Biochemist: The target is a lipocalin family protein from Hymenobacter, possibly just one domain, and the starting design is a 93-residue minibinder.

Target: MLTLSFCPLYRLLLCGGLIVASASGAQAQTGLVGRWSLQQIAFEAPATLPDSLQEQLFHSPAADTNIGITNGELTLIVEFKADSTYTYTTSRRGRTVHTEQGTYGLRQGKLYSQAVTKDSPLFDGQSIVQLTRRKLLLQSPILAPELQVFEQILYTRLPKTSK

Starting binder: GEKEVLVTVAPTDKDPETGRVRIIRMRSRFTEGTVETLPLPKGRAKDMANVTYLVRIQYEDGTTKDYTLTGLKSEEEAKAAIQALILEALAEQ

Folding the sequences together gives this model.
Amino acid sequence: MLTLSFCPLYRLLLCGGLIVASASGAQAQTGLVGRWSLQQIAFEAPATLPDSLQEQLFHSPAADTNIGITNGELTLIVEFKADSTYTYTTSRRGRTVHTEQGTYGLRQGKLYSQAVTKDSPLFDGQSIVQLTRRKLLLQSPILAPELQVFEQILYTRLPKTSK
Amino acid sequence: GEKEVLVTVAPTDKDPETGRVRIIRMRSRFTEGTVETLPLPKGRAKDMANVTYLVRIQYEDGTTKDYTLTGLKSEEEAKAAIQALILEALAEQ
């Protein structure tokens, strides 16, 4: 009846769990580390949307963001750092007009963040649909879940230094 | 003289395997002197048969006209067609 109190296996399992958790976190964040420029906001949807939903999508501010990026008037950069912090910078016509800082993390392939000075997170469970050396594609549902309409935000990795 | 319209252009790219669409919208103001600056996203679909352009032109009085352009052979043709719609709208008001 006293064998459970002195089992060395119990202590080993606890140590093993901590090591695995640490390795998973570092490995998951390595691909995100870097500077990423927002390139495009798109909607991904079934081909047959009701007219009222199409109208709702037409009124979204994504169209203003896309044109600002395309014409060079607007630049949006997120930097993910290896220490699990991020900086998000908005610039207009080459001048920084807003900077946000905070922490970020991955949970089951979903990206979360917590800003130092704001309650509204920049990332609130967006799915990573694609992560390559050059591209980061984030996706989140919009509207009612059964409609399967998604907002997709495409980032491209900034080159290190222009030569 | 300087009449202006507000134009939303939404290239819609259909995935032929899933039937789902990806929609990218851009909204900008145009006059006769700026129509040539119409930005279109660089083609993402290799087959233009899977691309539809949804275009909304809002006149200065707030009324709108909607257009659906299909069967375009190239992004160059799509840009020219949309520019023609914008010029016609500017002339109408």

Where do they meet?

Structural biologist: The binder pairs its second strand with the target's strand around Phe43 and lies against a largely helical stretch from Glu55 to Thr70. Every structure and binding outcome here is a computer prediction, not a measurement. Each step makes substitutions in the reference, the best binder so far.

Biochemist: What about Arg22 to Asp with Ile24 to Val? Arg22 hydrogen-bonds to target Gln40 and Gln152, and Ile24 touches that same Gln40.

Structural biologist: The pair is predicted to weaken binding sharply. Val24 keeps its contact, but Asp22 only grazes the target and the binder shifts. Aspartate is probably too short to reach the glutamines.

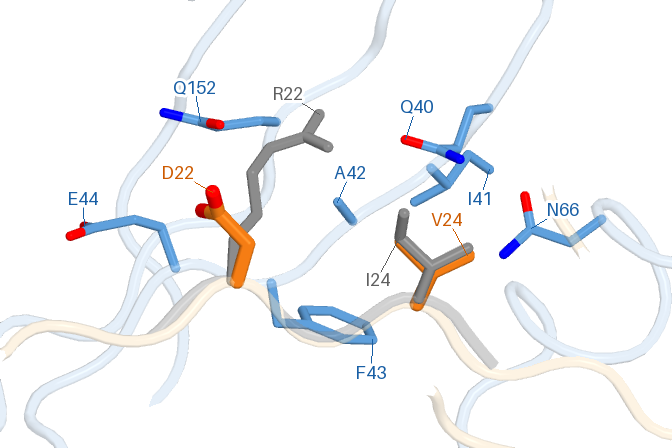
Arg22 to Asp and Ile24 to Val near target Gln40 and Gln152, with old side chains gray, new ones orange and target residues blue. Only one of the repeated predictions is pictured each time, with dashes for its possible hydrogen bonds; a bond that most other predictions lack is treated as absent in the text.

Biochemist: Arg20 to Glu with Met26 to Phe? Arg20 forms a salt bridge with target Glu44 and hydrogen-bonds to the target's Gln148 backbone; Met26 rests against target Ile67 and Thr70.

Structural biologist: That ranks far worse, with no reliable placement of the binder. Glu20 might repel target Glu44, though Phe26 could contribute too.

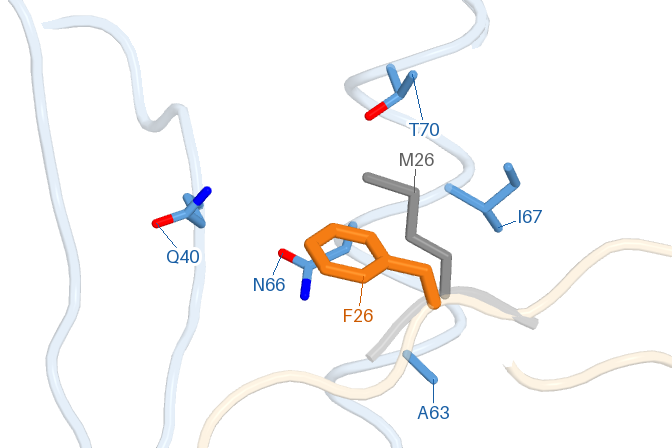
Met26 to Phe, laid onto the reference pose, near target Ile67 and Thr70.

Biochemist: Ala10 to Lys with Val21 to Ile? Ala10 skims target Phe58, while Val21 pairs backbones with target Ala45 and touches target Ala47.

Structural biologist: It comes out far behind in the prediction. Lys10 gains a salt bridge to target Glu55 and Ile21 keeps the pairing, but binder Arg22 loses target Gln152 and Ala42. Disturbing that neighbor may outweigh the gain.

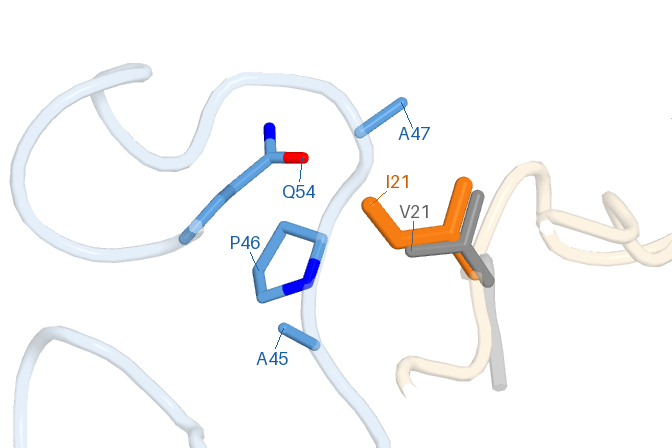
Val21 to Ile beside target Ala45 and Ala47.

Biochemist: Thr8 to Leu with Arg20 to Tyr? Thr8 touches target Phe58, and Arg20 holds target Glu44.

Structural biologist: This is predicted to be very harmful, and the binding position becomes uncertain. Tyrosine cannot form the salt bridge, which is one plausible cause.

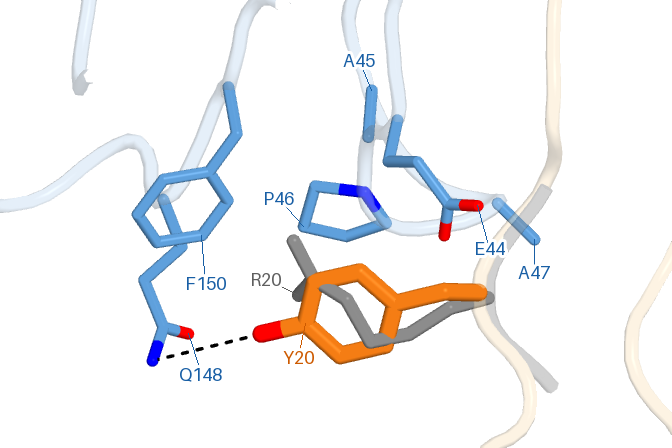
Arg20 to Tyr near target Glu44 and Gln148.

Biochemist: Arg22 to Met with Met26 to Thr, at the contacts with the target's glutamines and its Ile67?

Structural biologist: The design ranks much worse and has no dependable pose. Methionine is long but lacks arginine's hydrogen-bond donors, so reach alone may be insufficient; Thr26's share is unknown.

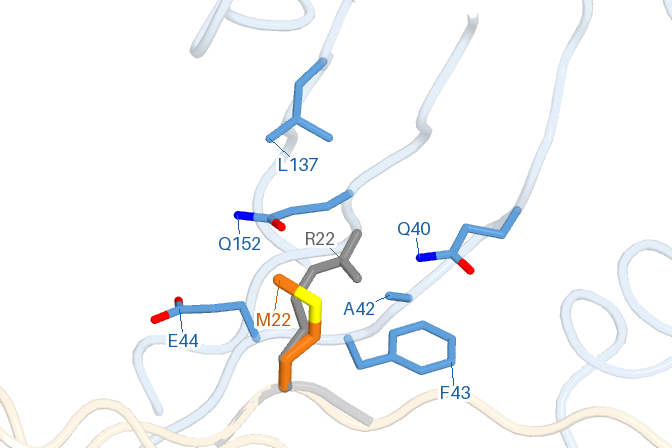
Arg22 to Met near target Gln40 and Gln152.

Biochemist: Gly19 to Phe with Arg20 to Ala? Gly19 brushes target Ala47, beside Arg20's bridge to target Glu44.

Structural biologist: Predicted binding weakens greatly, with no credible complex. Alanine removes the charge, and a ring replacing glycine could strain the backbone.

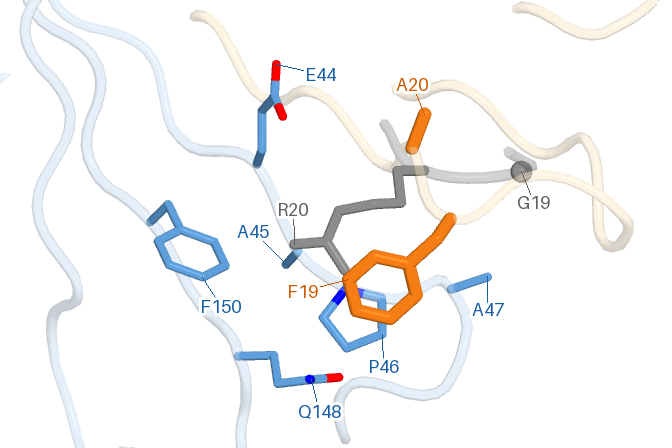
Gly19 to Phe and Arg20 to Ala near target Glu44 and Ala47.

Biochemist: Ile24 to Arg with Arg25 to Lys? Ile24 meets target Gln40; Arg25, in a loop, hydrogen-bonds to the backbone of target Leu57, Phe58 and Ser60.

Structural biologist: They fall far behind in the prediction. Yet Lys25 keeps those backbone bonds and Arg24 still touches target Gln40, so the contacts offer little explanation.

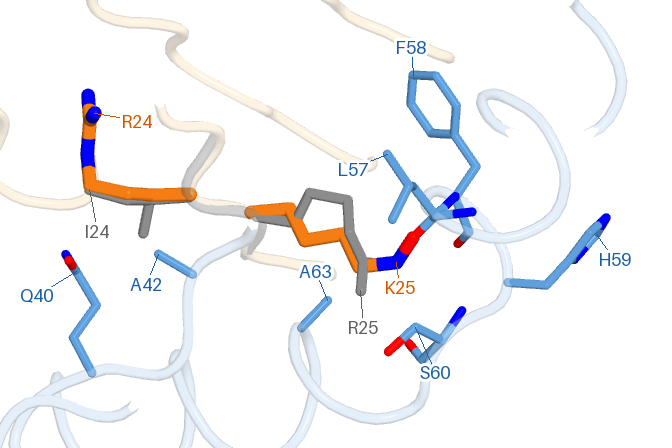
Ile24 to Arg and Arg25 to Lys near target Gln40, Leu57 and Ser60.

Biochemist: Ile24 to Thr with Pro39 to Thr? They lie against target Gln40 and Ile67, respectively.

Structural biologist: These are predicted to be harmless but bring no gain. Thr24 keeps its partner and Thr39 moves to target Thr70. Threonine's compact, branched shape probably stands in adequately for isoleucine. The reference stays.

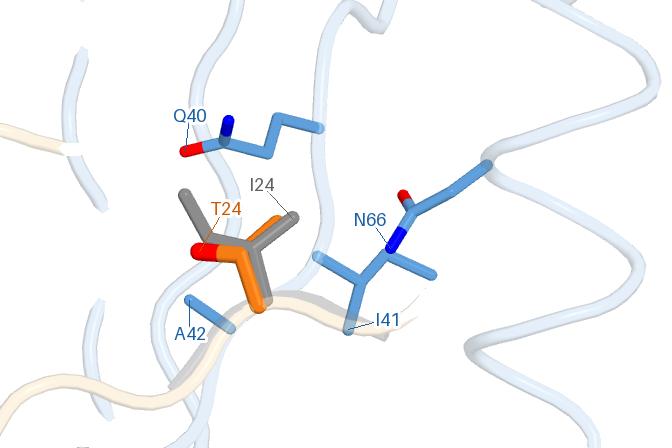
Ile24 to Thr beside target Gln40 and Ala42.

Biochemist: Ala10 to Tyr with Arg27 to Lys? Ala10 skims target Phe58. Arg27 bonds to the backbone of target Phe58 and Ala63 and forms a salt bridge with target Asp64.

Structural biologist: The ranking is far worse. Tyr10 leans on target Phe58, but Lys27 loses all those bonds. Lysine keeps the charge yet perhaps cannot span partners as arginine's branched tip does, although Tyr10 may also interfere.

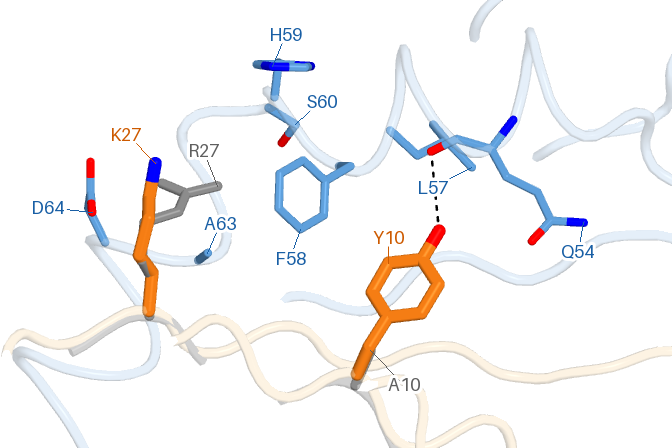
Ala10 to Tyr and Arg27 to Lys near target Phe58 and Asp64.

Biochemist: Thr8 to Ile with Arg20 to Tyr, again at target Phe58 and Glu44?

Structural biologist: It is predicted to weaken binding severely, leaving the pose unresolved. Losing Arg20 is a recurring suspect, though both Tyr20 variants also put a larger hydrophobe at position 8.

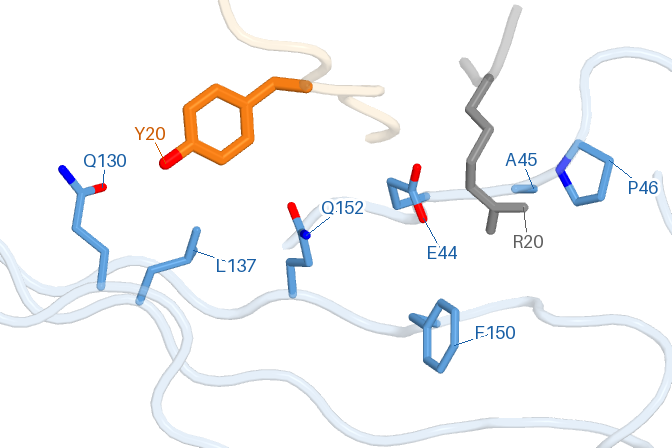
Arg20 to Tyr, laid onto the reference pose, near target Glu44 and Phe150.

Biochemist: Met26 to Pro with Arg56 to Lys? Met26 covers target Ile67 and Thr70; Arg56 forms a salt bridge with target Glu55.

Structural biologist: This ranks far worse, without a trustworthy pose. Proline lacks a backbone NH and could disrupt the binder's third strand, while lysine shortens the reach to the glutamate.

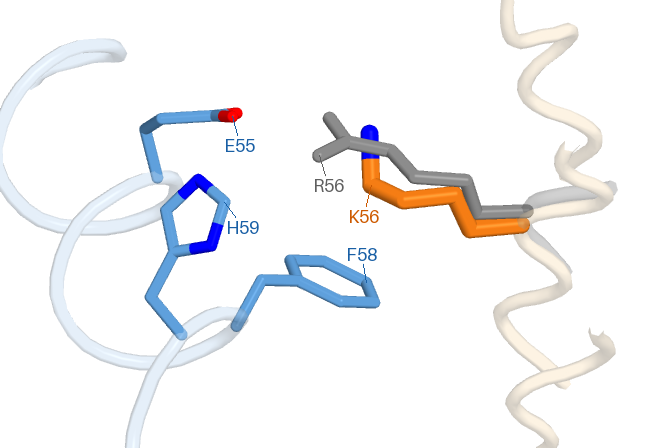
Arg56 to Lys, laid onto the reference pose, near target Glu55.

Biochemist: Ile24 to Phe with Pro39 to Ile, next to target Gln40 and Ile67?

Structural biologist: The pair comes out behind in the prediction, though less drastically. Phe24 adds target Asn66 and Ile39 adds target Thr70, but binder Arg22 and Arg25 lose hydrogen bonds. The extra bulk may nudge them away.

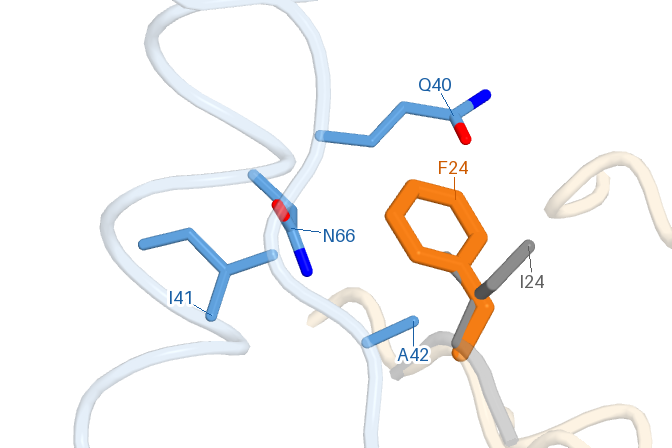
Ile24 to Phe near target Gln40 and Asn66.

Biochemist: Val21 to Leu with Phe30 to Tyr? Val21 pairs with target Ala45 and touches target Ala47; Phe30 has no lasting target contact.

Structural biologist: Together they are predicted to strengthen binding, and this becomes the reference. Leu21 keeps the same contacts and Tyr30 just grazes target Ile67, so neither the reason nor the responsible substitution is evident.

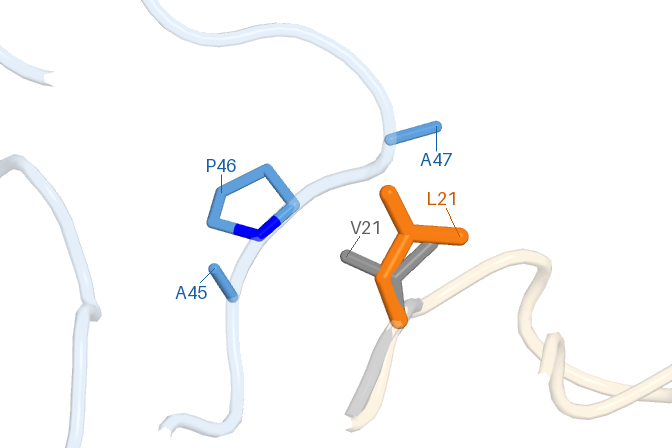
Val21 to Leu beside target Ala45 and Ala47.

Biochemist: Ile24 to Val with Arg25 to Pro? Ile24 now touches target Gln40 and Ala42, and Arg25 still bonds to the backbone of target Leu57, Phe58 and Ser60.

Structural biologist: That ranks better, and both are carried forward. Val24 keeps its contacts. Pro25 nestles against target Phe43, Leu57 and Ala63, retaining a backbone bond to target Asn66, and binder Ile23 gains target Leu57. Hydrophobic contact and a stiffer loop may more than replace arginine's bonds, though Val24 could contribute.

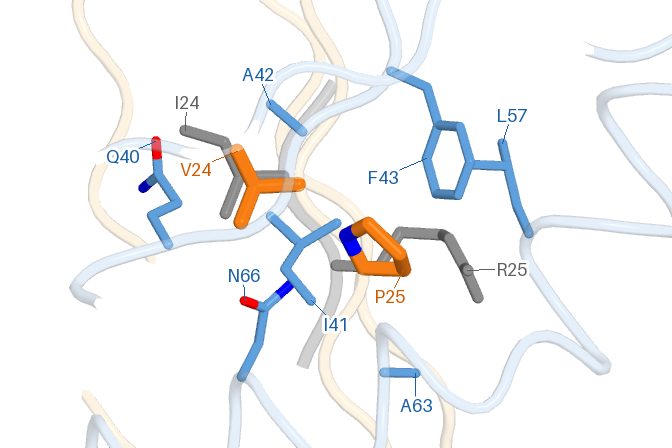
Ile24 to Val and Arg25 to Pro near target Ala42, Phe43 and Leu57.

Biochemist: Ala10 to Leu with Glu32 to Pro? Neither steadily touches the target in this reference.

Structural biologist: Predicted binding hardly changes, so neither is kept. Pro32 stays clear. Leu10 reaches target Leu57 and Phe58, but binder Pro25 loses that leucine and Val24 loses target Ala42, suggesting an even trade.

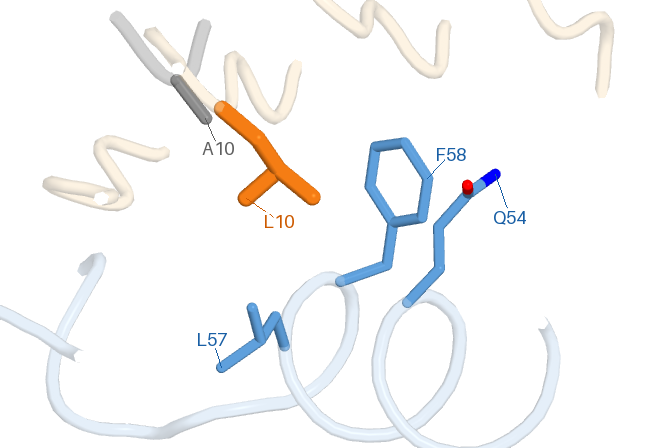
Ala10 to Leu near target Leu57 and Phe58.

Biochemist: And Ala10 to Leu with Gly43 to Ser, another binder position without steady contact?

Structural biologist: It ranks level with the reference, which stands. Ser43 stays away and Leu10 makes the same trade, so that leucine probably adds little.

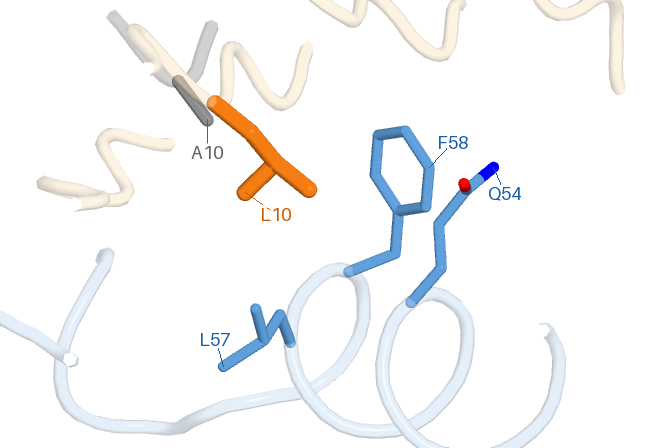
Ala10 to Leu beside target Gln54, Leu57 and Phe58.

Biochemist: Pro25 to Tyr with Met26 to Gln? Pro25 meets target Phe43, Leu57 and Ala63; Met26 now touches target Asn66 and Ile67.

Structural biologist: The prediction is a tie, and the reference remains. Tyr25 covers the same patch plus target Phe58, and Gln26 hydrogen-bonds to target Thr70, while binder Ile23 loses target Leu57. The patch apparently accepts either ring.

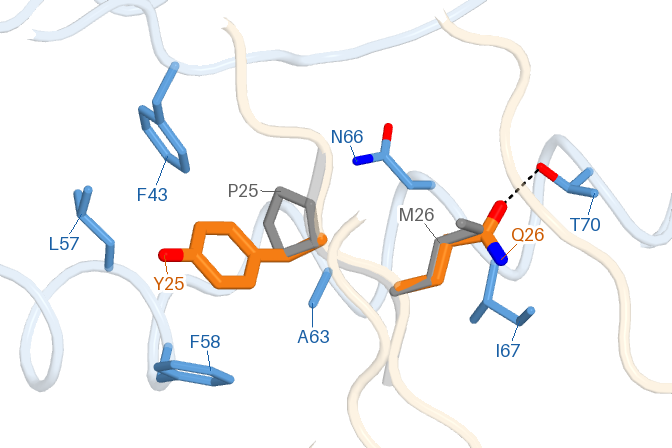
Pro25 to Tyr and Met26 to Gln near target Phe43, Phe58 and Thr70.

Biochemist: Ile23 to Val with Met26 to Asn? Ile23 pairs backbones with target Phe43 and touches target Leu57; Met26 lies against target Asn66 and Ile67.

Structural biologist: They are predicted to be neutral and are not adopted. Val23 keeps both contacts, and Asn26 adds hydrogen bonds to target Thr70 and the target's Ile67 backbone. Those bonds may merely replace ones made with water.

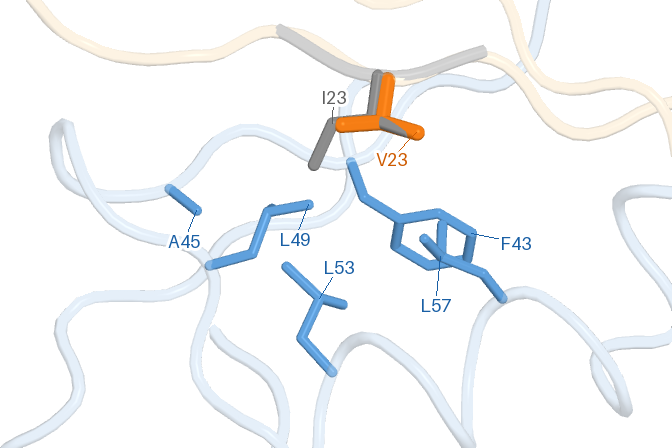
Ile23 to Val near target Phe43 and Leu57.

Biochemist: Which design is best overall?

Structural biologist: The one with Leu21, Val24, Pro25 and Tyr30. It ranks far better than the start, with a confidently predicted interface.

Final binder: GEKEVLVTVAPTDKDPETGRLRIVPMRSRYTEGTVETLPLPKGRAKDMANVTYLVRIQYEDGTTKDYTLTGLKSEEEAKAAIQALILEALAEQ

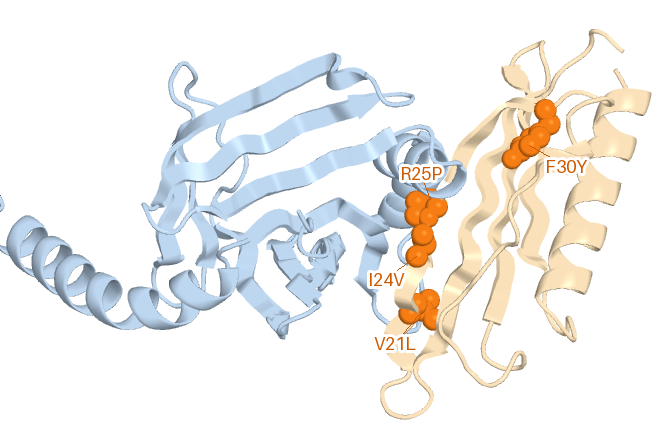
The final complex, target pale blue and binder pale orange, with side chains that differ from the start as orange spheres.

Biochemist: So what does this target want?

Structural biologist: The predictions favor strand pairing, with hydrophobic binder residues 21 and 23 backbone-bonded to target Ala45 and Phe43. They favor arginines at 20 for target Glu44, at 22 for Gln40 and Gln152, at 27 for Asp64, and at 56 for Glu55. Every variant replacing one of these ranks far worse, though always alongside a second substitution.

Binder position 24 suits a compact, branched side chain, and 25 suits proline or tyrosine against target Phe43, Leu57 and Ala63. Position 26 accepts methionine or an amide beside target Ile67. Leu21 and Tyr30 are favored as a pair.

On the same paired evidence, avoid phenylalanine or arginine at 24, phenylalanine, threonine or proline at 26, and lysine or tyrosine at 10. Extra contacts often bring no predicted gain, especially when neighbors lose theirs.